A protein surface that mixes oily side chains with amides and charges poses an awkward problem. A binder has to cover the oily parts while leaving the polar groups either in water or paired with something just as good. Here the surface belongs to a phage tail assembly protein, and the binder is a 77-residue minibinder with three helices.

The target sequence: MIEIDGKNYELKYNLKRVEMIENATGTPVMAEISKNNAMLSLTALKTYFAYGLKEEGADAFVPTKTGLAMAEALIQNEGYLKVSGEVLEALERDCPFFFREG

The starting binder: MTRKELMKAFNELMDKIREEVAGMEGLSPEEKKFEFYRKEFDAAEEAIKKKVTDEERKKALLQVLEESRKDFKKMLQ

Folding the sequences together gives this model.
Amino acid sequence: MIEIDGKNYELKYNLKRVEMIENATGTPVMAEISKNNAMLSLTALKTYFAYGLKEEGADAFVPTKTGLAMAEALIQNEGYLKVSGEVLEALERDCPFFFREG
Amino acid sequence: MTRKELMKAFNELMDKIREEVAGMEGLSPEEKKFEFYRKEFDAAEEAIKKKVTDEERKKALLQVLEESRKDFKKMLQ
């Protein structure tokens, strides 16, 4: 759970959001997870965060432009490593098959 | 070291760095922001060098970290 401006957000991933990430980054998510011990570049991290961002209880994802801005602010305020961990935890929860070969 | 163990180590470092920077005297909020980011990347680099034993994996992680350091500098403007 992520609190921004008095609202609660969460990260959620499904196959459609993963496909959108892959289109935006040009690299398969599974390749990123297996190659670098799931350590995402800053650019990738912002993209992964933005496409997973949903207000708690909402059906719709946060618009991508807004999600990117929120990712930048959160990374600046809480740190690259902490936000990276949040994204990876959500991906492992929602798309566990990416993490099969530890 | 597994991915989860490495991420746990990073989280512990982040908490320590946050406290350390908050305790710094004579720095403006903006200066503390820059010190936090510098310490974050330096600590991550040190942790990877110390805790990751596989040389190819270590090299890949350090490369991603260095790319992220450069991009972060741009993002802070």

All structures and binding effects here are computed, not measured. Each step mutates the best binder so far, called the reference, and only an improvement is carried forward. The starting design has no reliably predicted position on the target.

Step 1 is N11D+L61V+D71H. Put simply, these mutations are predicted to make the binder stick less tightly. Helix 1 gains an acid, while helix 3 loses one and trades a leucine for valine, which suits helices less well. Neither version settles into a clear pose, so contacts cannot explain the loss.

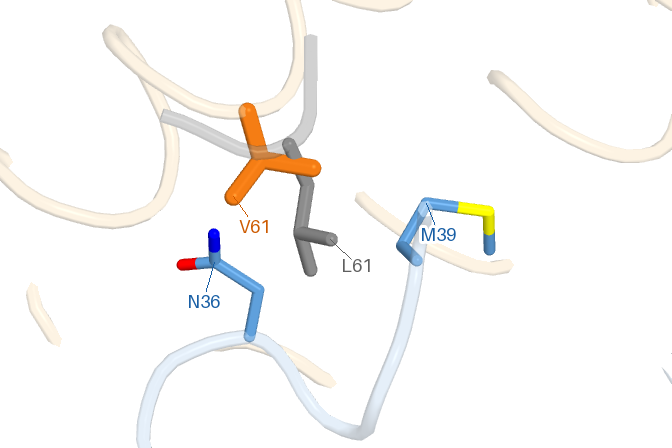
L61V near target N36 and M39, with the old binder laid onto the new pose, the old side chain in gray, the new one in orange and target residues in blue. Throughout, dashed lines are the polar contacts of just the one model drawn; a bond that most other predictions lack is treated as absent in the text.

Step 2 is L61Q alone, and its predicted affinity comes out behind the reference. An amide replaces a hydrophobic side chain on helix 3. That might weaken packing, but the binder's placement is too uncertain to say where.

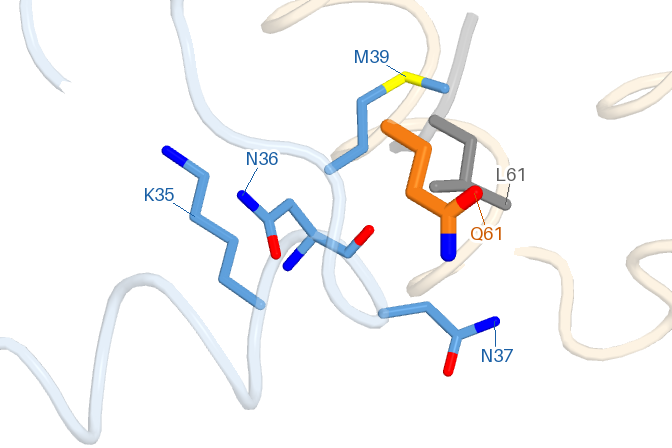
L61Q beside target K35, N36, N37 and M39.

For step 3, consider F10A+K33E+A44K. Modelled affinity is lowered. Helix 1 loses an aromatic ring, and helix 2 has one charge reversed and another added. With no dependable interface, the cause stays open.

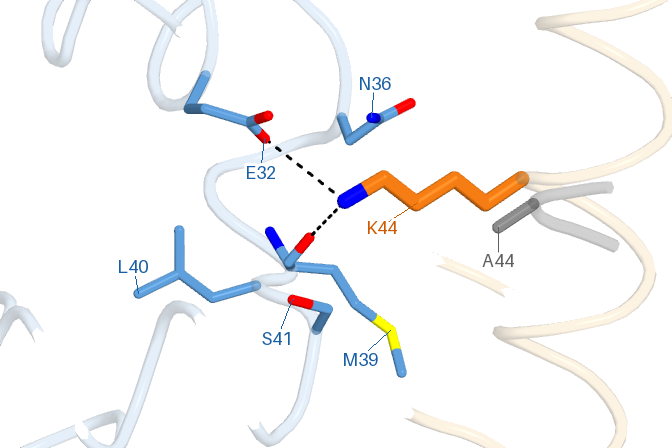
A44K near target E32, N36, M39, L40 and S41, with the old binder laid onto the new pose.

With E40F+R57K+A60G in step 4, predicted binding goes down. An acid on helix 2 becomes aromatic, and helix 3 swaps one base for another and gains a glycine. Glycine tends to loosen helices, though there is no trustworthy pose to support an explanation.

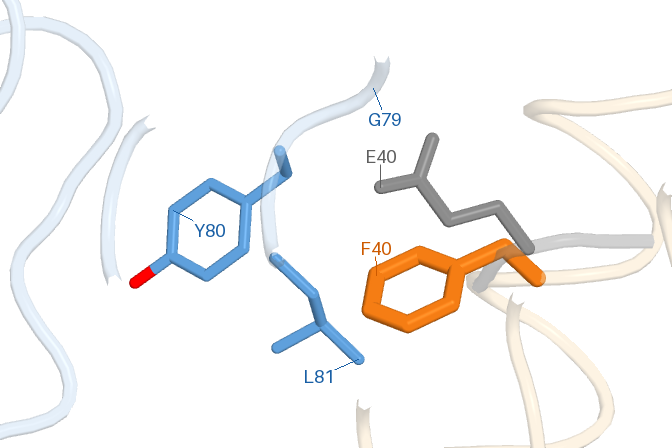
E40F beside target G79, Y80 and L81.

Step 5, F36W+Y37F+V64L, is expected to make the binder hold less tightly. The changes are conservative: a larger ring and a lost hydroxyl on helix 2, and a longer hydrophobic side chain on helix 3. The complex remains ill defined.

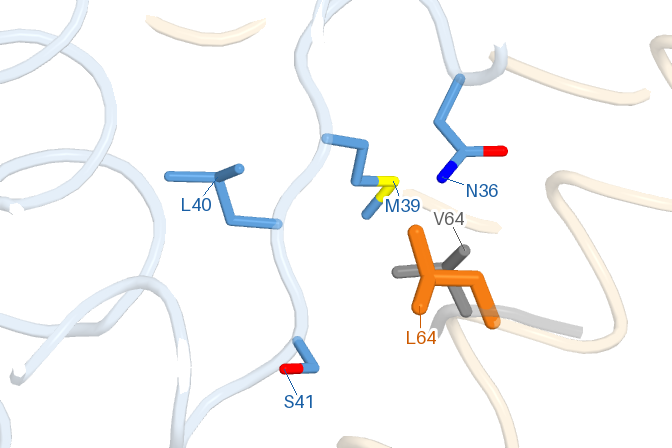
V64L near target N36, M39, L40 and S41.

In step 6, the computed affinity of T2Q+Y37L+D71I trails the reference. The N-terminal loop gains an amide, and aliphatic side chains replace a tyrosine on helix 2 and an acid on helix 3. This extra hydrophobic surface does not yield a clear binding mode.

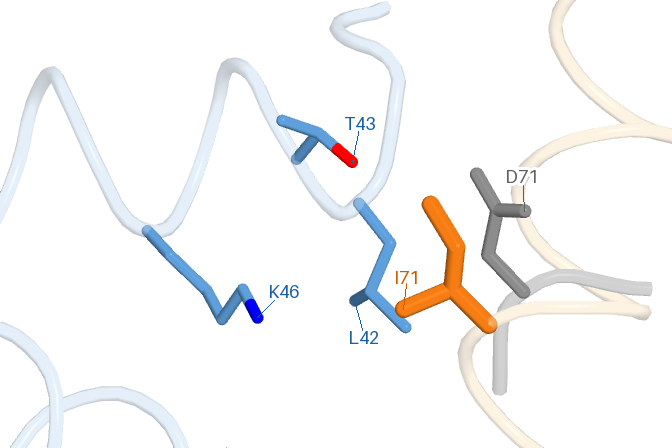
D71I near target L42, T43 and K46.

Take F10L+Y37H+F41V for step 7. Predicted affinity is reduced. Large aromatic residues on helices 1 and 2 all shrink, which could cost packing within the binder or against the target. The uncertain pose cannot distinguish the two.

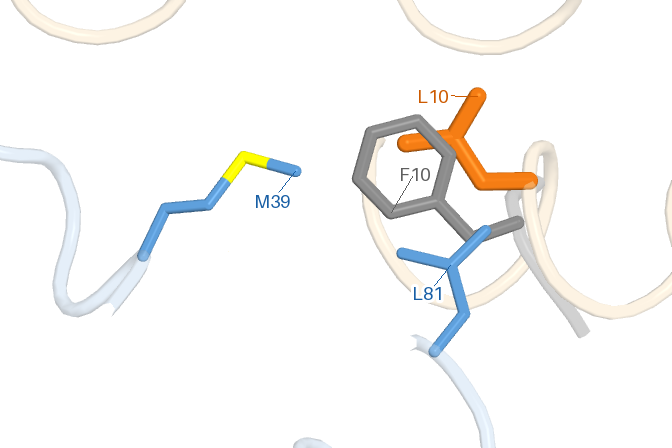
F10L with target M39 and L81.

Step 8 brings E40Q+S68H+M75E, and modelled binding drops. Helix 2 loses a negative charge, while helix 3 gains an imidazole ring and trades methionine for an acid. Again there are no reliable contacts to interpret.

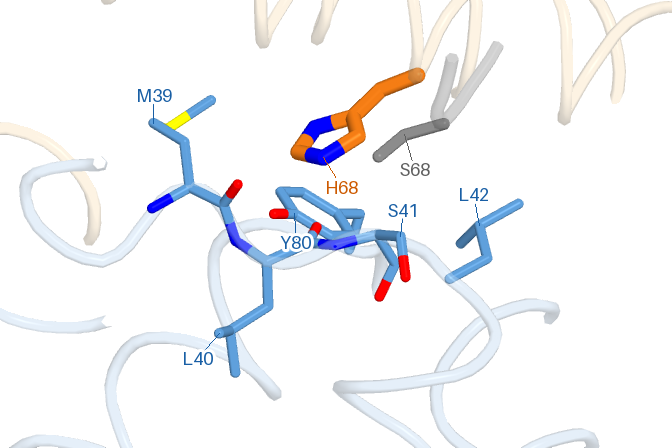
S68H among target M39, L40, S41, L42 and Y80.

In step 9, Y37N+R57L+S68A is predicted to leave the binder sticking about as before. Removing a ring from helix 2 and a charge and a hydroxyl from helix 3 leaves its placement unresolved. The starting design remains the reference.

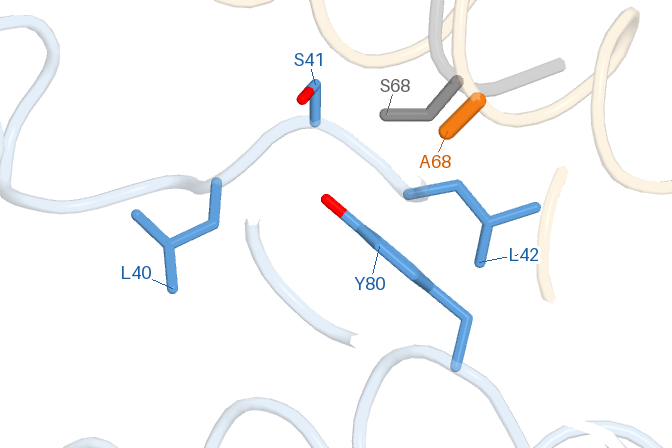
S68A near target L40, S41, L42 and Y80.

Step 10 is R3W+F72V+M75L, whose predicted affinity comes out ahead. The binder now has a well-defined pose. On helix 1, W3 lies against target L88, E92 and F99. On helix 3, V72 meets target I75 and Y80, and L75 rests on target E72, I75 and Q76.

Tryptophan offers a broad, flat face that plausibly suits a leucine and phenylalanine patch better than charged arginine does. Valine and leucine can cover both hydrophobic side chains and the carbon stems of polar ones. The mutations arrive together, so they share the credit, and all three enter the reference.

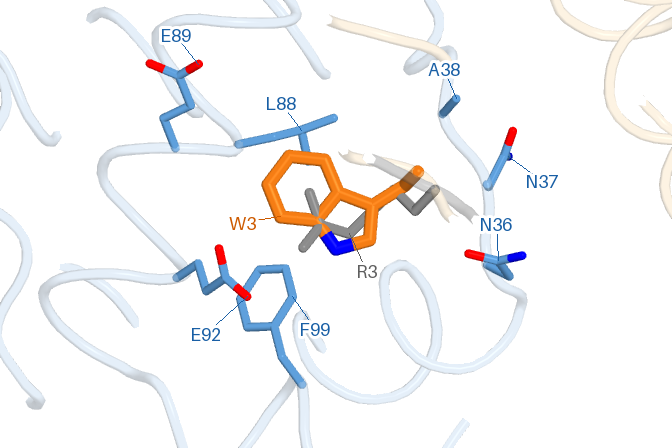
R3W among target N36, N37, A38, L88, E89, E92 and F99.

For step 11, consider M7Q. Relative to the new reference, computed affinity is lowered. M7 on helix 1 sits against target G85 and L88, and with glutamine the pose becomes uncertain. Glycine leaves room on a helix surface that flexible, nonpolar methionine can fill. Glutamine is similar in length, so its polarity is the likely problem.

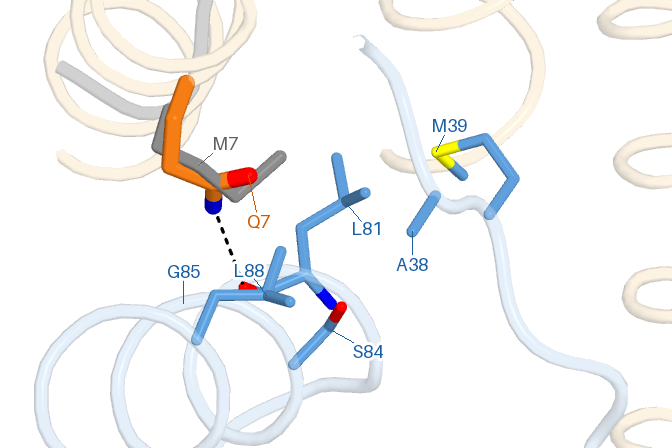
M7Q near target A38, M39, L81, S84, G85 and L88.

With R18E+F41P+V72S in step 12, predicted binding falls sharply. In the reference, R18 on helix 1 hydrogen bonds to the backbone of target E78, F41 on helix 2 leans on target Y80, and V72 covers target I75 and Y80. The variant has no dependable pose. Each change could contribute: glutamate cannot replace arginine as a hydrogen bond donor, proline disrupts helices, and serine offers little hydrophobic surface.

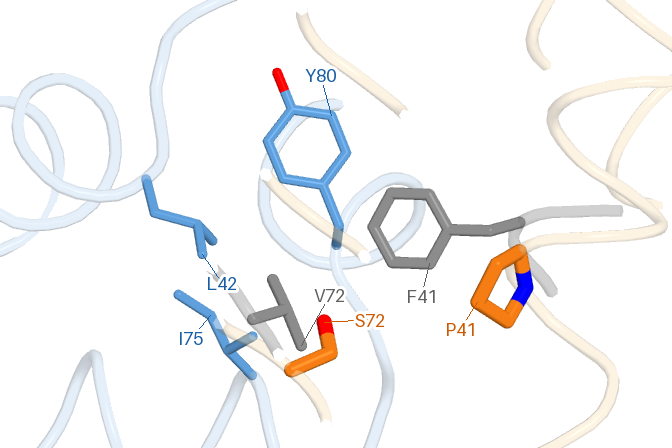
V72S and F41P with target L42, I75 and Y80.

Step 13, P29K+R57M+L61Q, is predicted to loosen the binder's grip. Position 29 on helix 2 makes no lasting contact either way. On helix 3, M57 newly reaches target N36 and N37. Q61 keeps leucine's contact with target M39, and also touches target N36 and hydrogen bonds to its backbone.

Elsewhere, binder Y37 gains hydrogen bonds to the backbone of target I75 and Q76. But binder K33 loses its bond to target N77, and binder L65 and L76 come away from target M39 and Q76, respectively. Perhaps the new hydrogen bonds, which must compete with water, do not repay those losses.

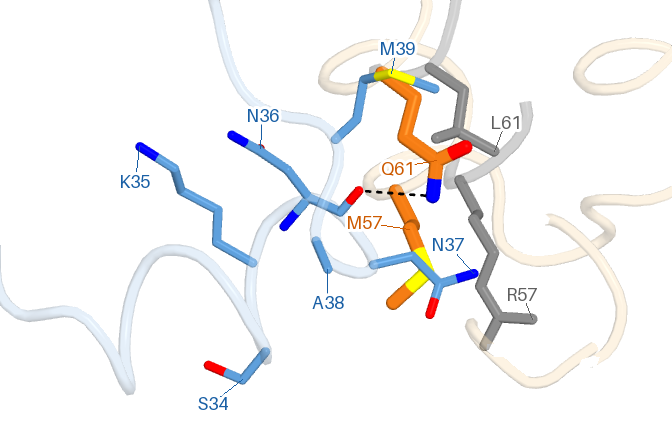
L61Q and R57M beside the target stretch from S34 to M39.

In step 14, the modelled affinity of F36L comes out ahead of the reference. Phenylalanine on helix 2 touches target E78 and G79, whereas leucine touches only E78, and nearby binder K33 gains contact with target Q76. The smaller side chain may let this helix seat more comfortably, although the contacts do not settle it. Here the gain belongs to a single mutation, and F36L is kept.

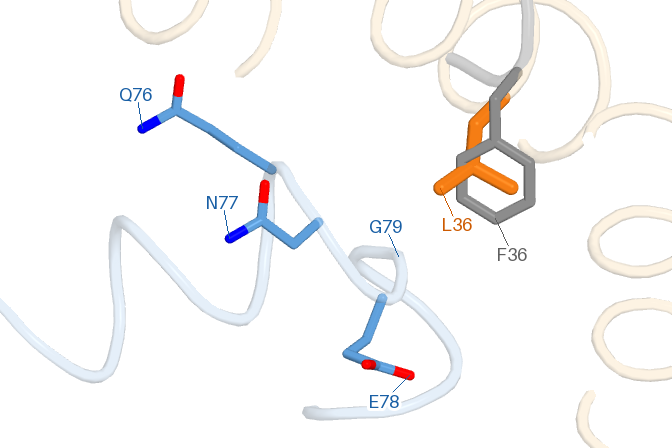
F36L next to target Q76, N77, E78 and G79.

Take M7Q+K32R+L76N for step 15. Expected affinity is greatly lowered, and the pose is no longer clear. In the reference, M7 contacts target L88 and L76 on helix 3 contacts target Q76, while K32 on helix 2 has no steady partner. The drop is larger than with M7Q alone, which suggests a further cost from the shorter, polar N76, though that change is not isolated.

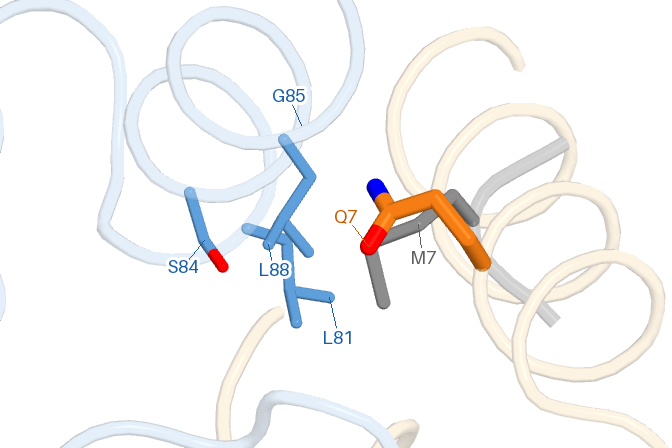
M7Q with target L81, S84, G85 and L88.

Step 16 brings L6Q+K32R+L61Q, and predicted binding goes up. L6 on helix 1 only grazes target N37, but Q6 rests against it and forms a hydrogen bond. The backbone of binder M1, T2 and W3 now bonds to that asparagine too. Q61 touches target N36 and M39 as leucine did, and R32 finds no steady partner. Binder F10 loses contact with target M39, and binder K33 loses its bond to target N77.

Amides both donate and accept hydrogen bonds, so glutamine is a natural match for this target loop. Since L61Q appeared in losing variants earlier, Q6 is the likeliest contributor, but that is an inference. All three mutations join the reference.

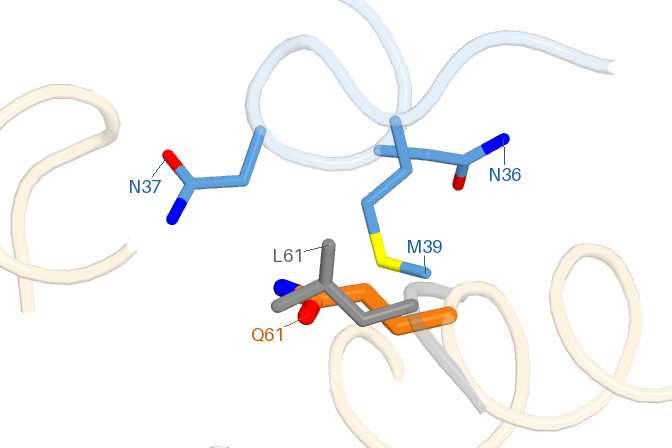
L61Q beside target N36, N37 and M39.

Step 17 is Q6L+Q61L+E66A. Put simply, the binder is predicted to stick less tightly. L6 makes no steady contact, and the bonds from the binder's N-terminal backbone to target N37 disappear, although binder F10 regains target M39. Position 61 keeps the same partners, and position 66 on helix 3 stays off the interface. This partial reversal supports a role for the network around target N37 without isolating it.

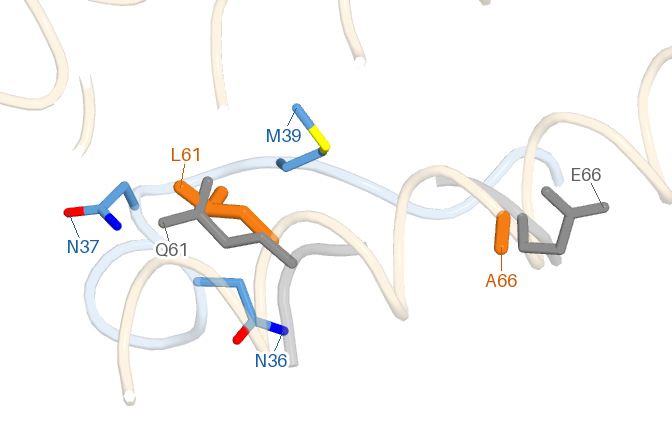
Q61L and E66A with target N36, N37 and M39.

In step 18, the computed affinity of M7Q+M14H+L76N comes out far behind. In the reference, M7 lies across target G85, L88 and E89, M14 on helix 1 covers target L81, and L76 meets target Q76. All three become more polar, and the binder loses its defined position. Lost hydrophobic packing is the probable cause, consistent with the other M7Q variants.

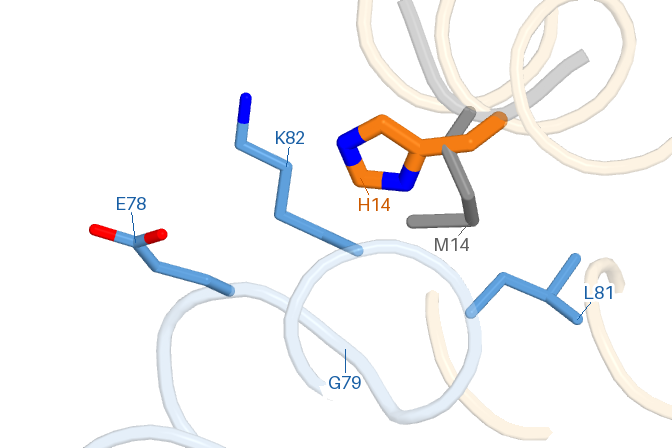
M14H near target E78, G79, L81 and K82.

The best design is the one from step 16, carrying R3W+L6Q+K32R+F36L+L61Q+F72V+M75L. It is predicted to bind far better than the start, with a confidently modelled interface.

Its sequence: MTWKEQMKAFNELMDKIREEVAGMEGLSPEERKFELYRKEFDAAEEAIKKKVTDEERKKAQLQVLEESRKDVKKLLQ

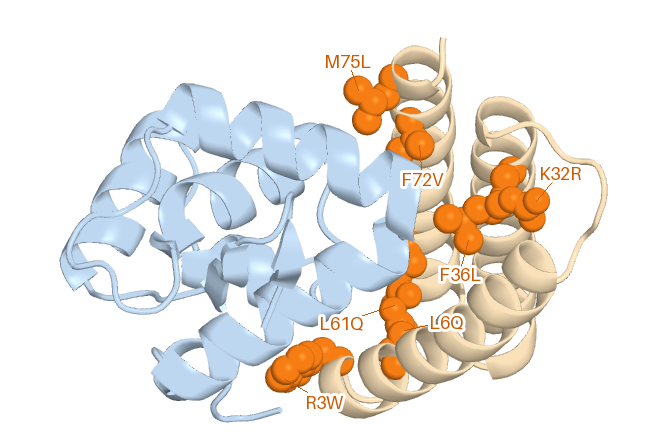
The whole final complex, with the target in pale blue, the binder in pale orange and side chains that differ from the start as orange spheres.

So what does this target want? The predictions favor hydrophobic coverage from binder helix 1: a large aromatic at position 3 against target L88 and F99, methionine at 7 over target G85 and L88, and F10 and M14 on target L81. On helix 3 they favor aliphatic residues, with V72 against target L42 and I75, and L75 and L76 along target Q76. On helix 2, leucine is preferred to phenylalanine at 36, and F41 supplies a ring against target Y80.

Around that packing, the predictions favor polar groups with specific partners, notably binder Q6 and the N-terminal backbone at target N37. The modelled interface also pairs binder K4 with target E92 in a salt bridge, and has hydrogen bonds from binder R18 and E40 to the target backbone and from binder S68 to target Y80, though none of these is tested alone. The evidence for glutamine at 61 is mixed, and R32 may simply be a passenger.

The clearest thing to avoid is glutamine at binder position 7. The predictions also disfavor combinations that put polar residues at 14, 72 or 76, or proline at 41, and they do not reliably reward extra hydrogen bonds when existing packing is lost.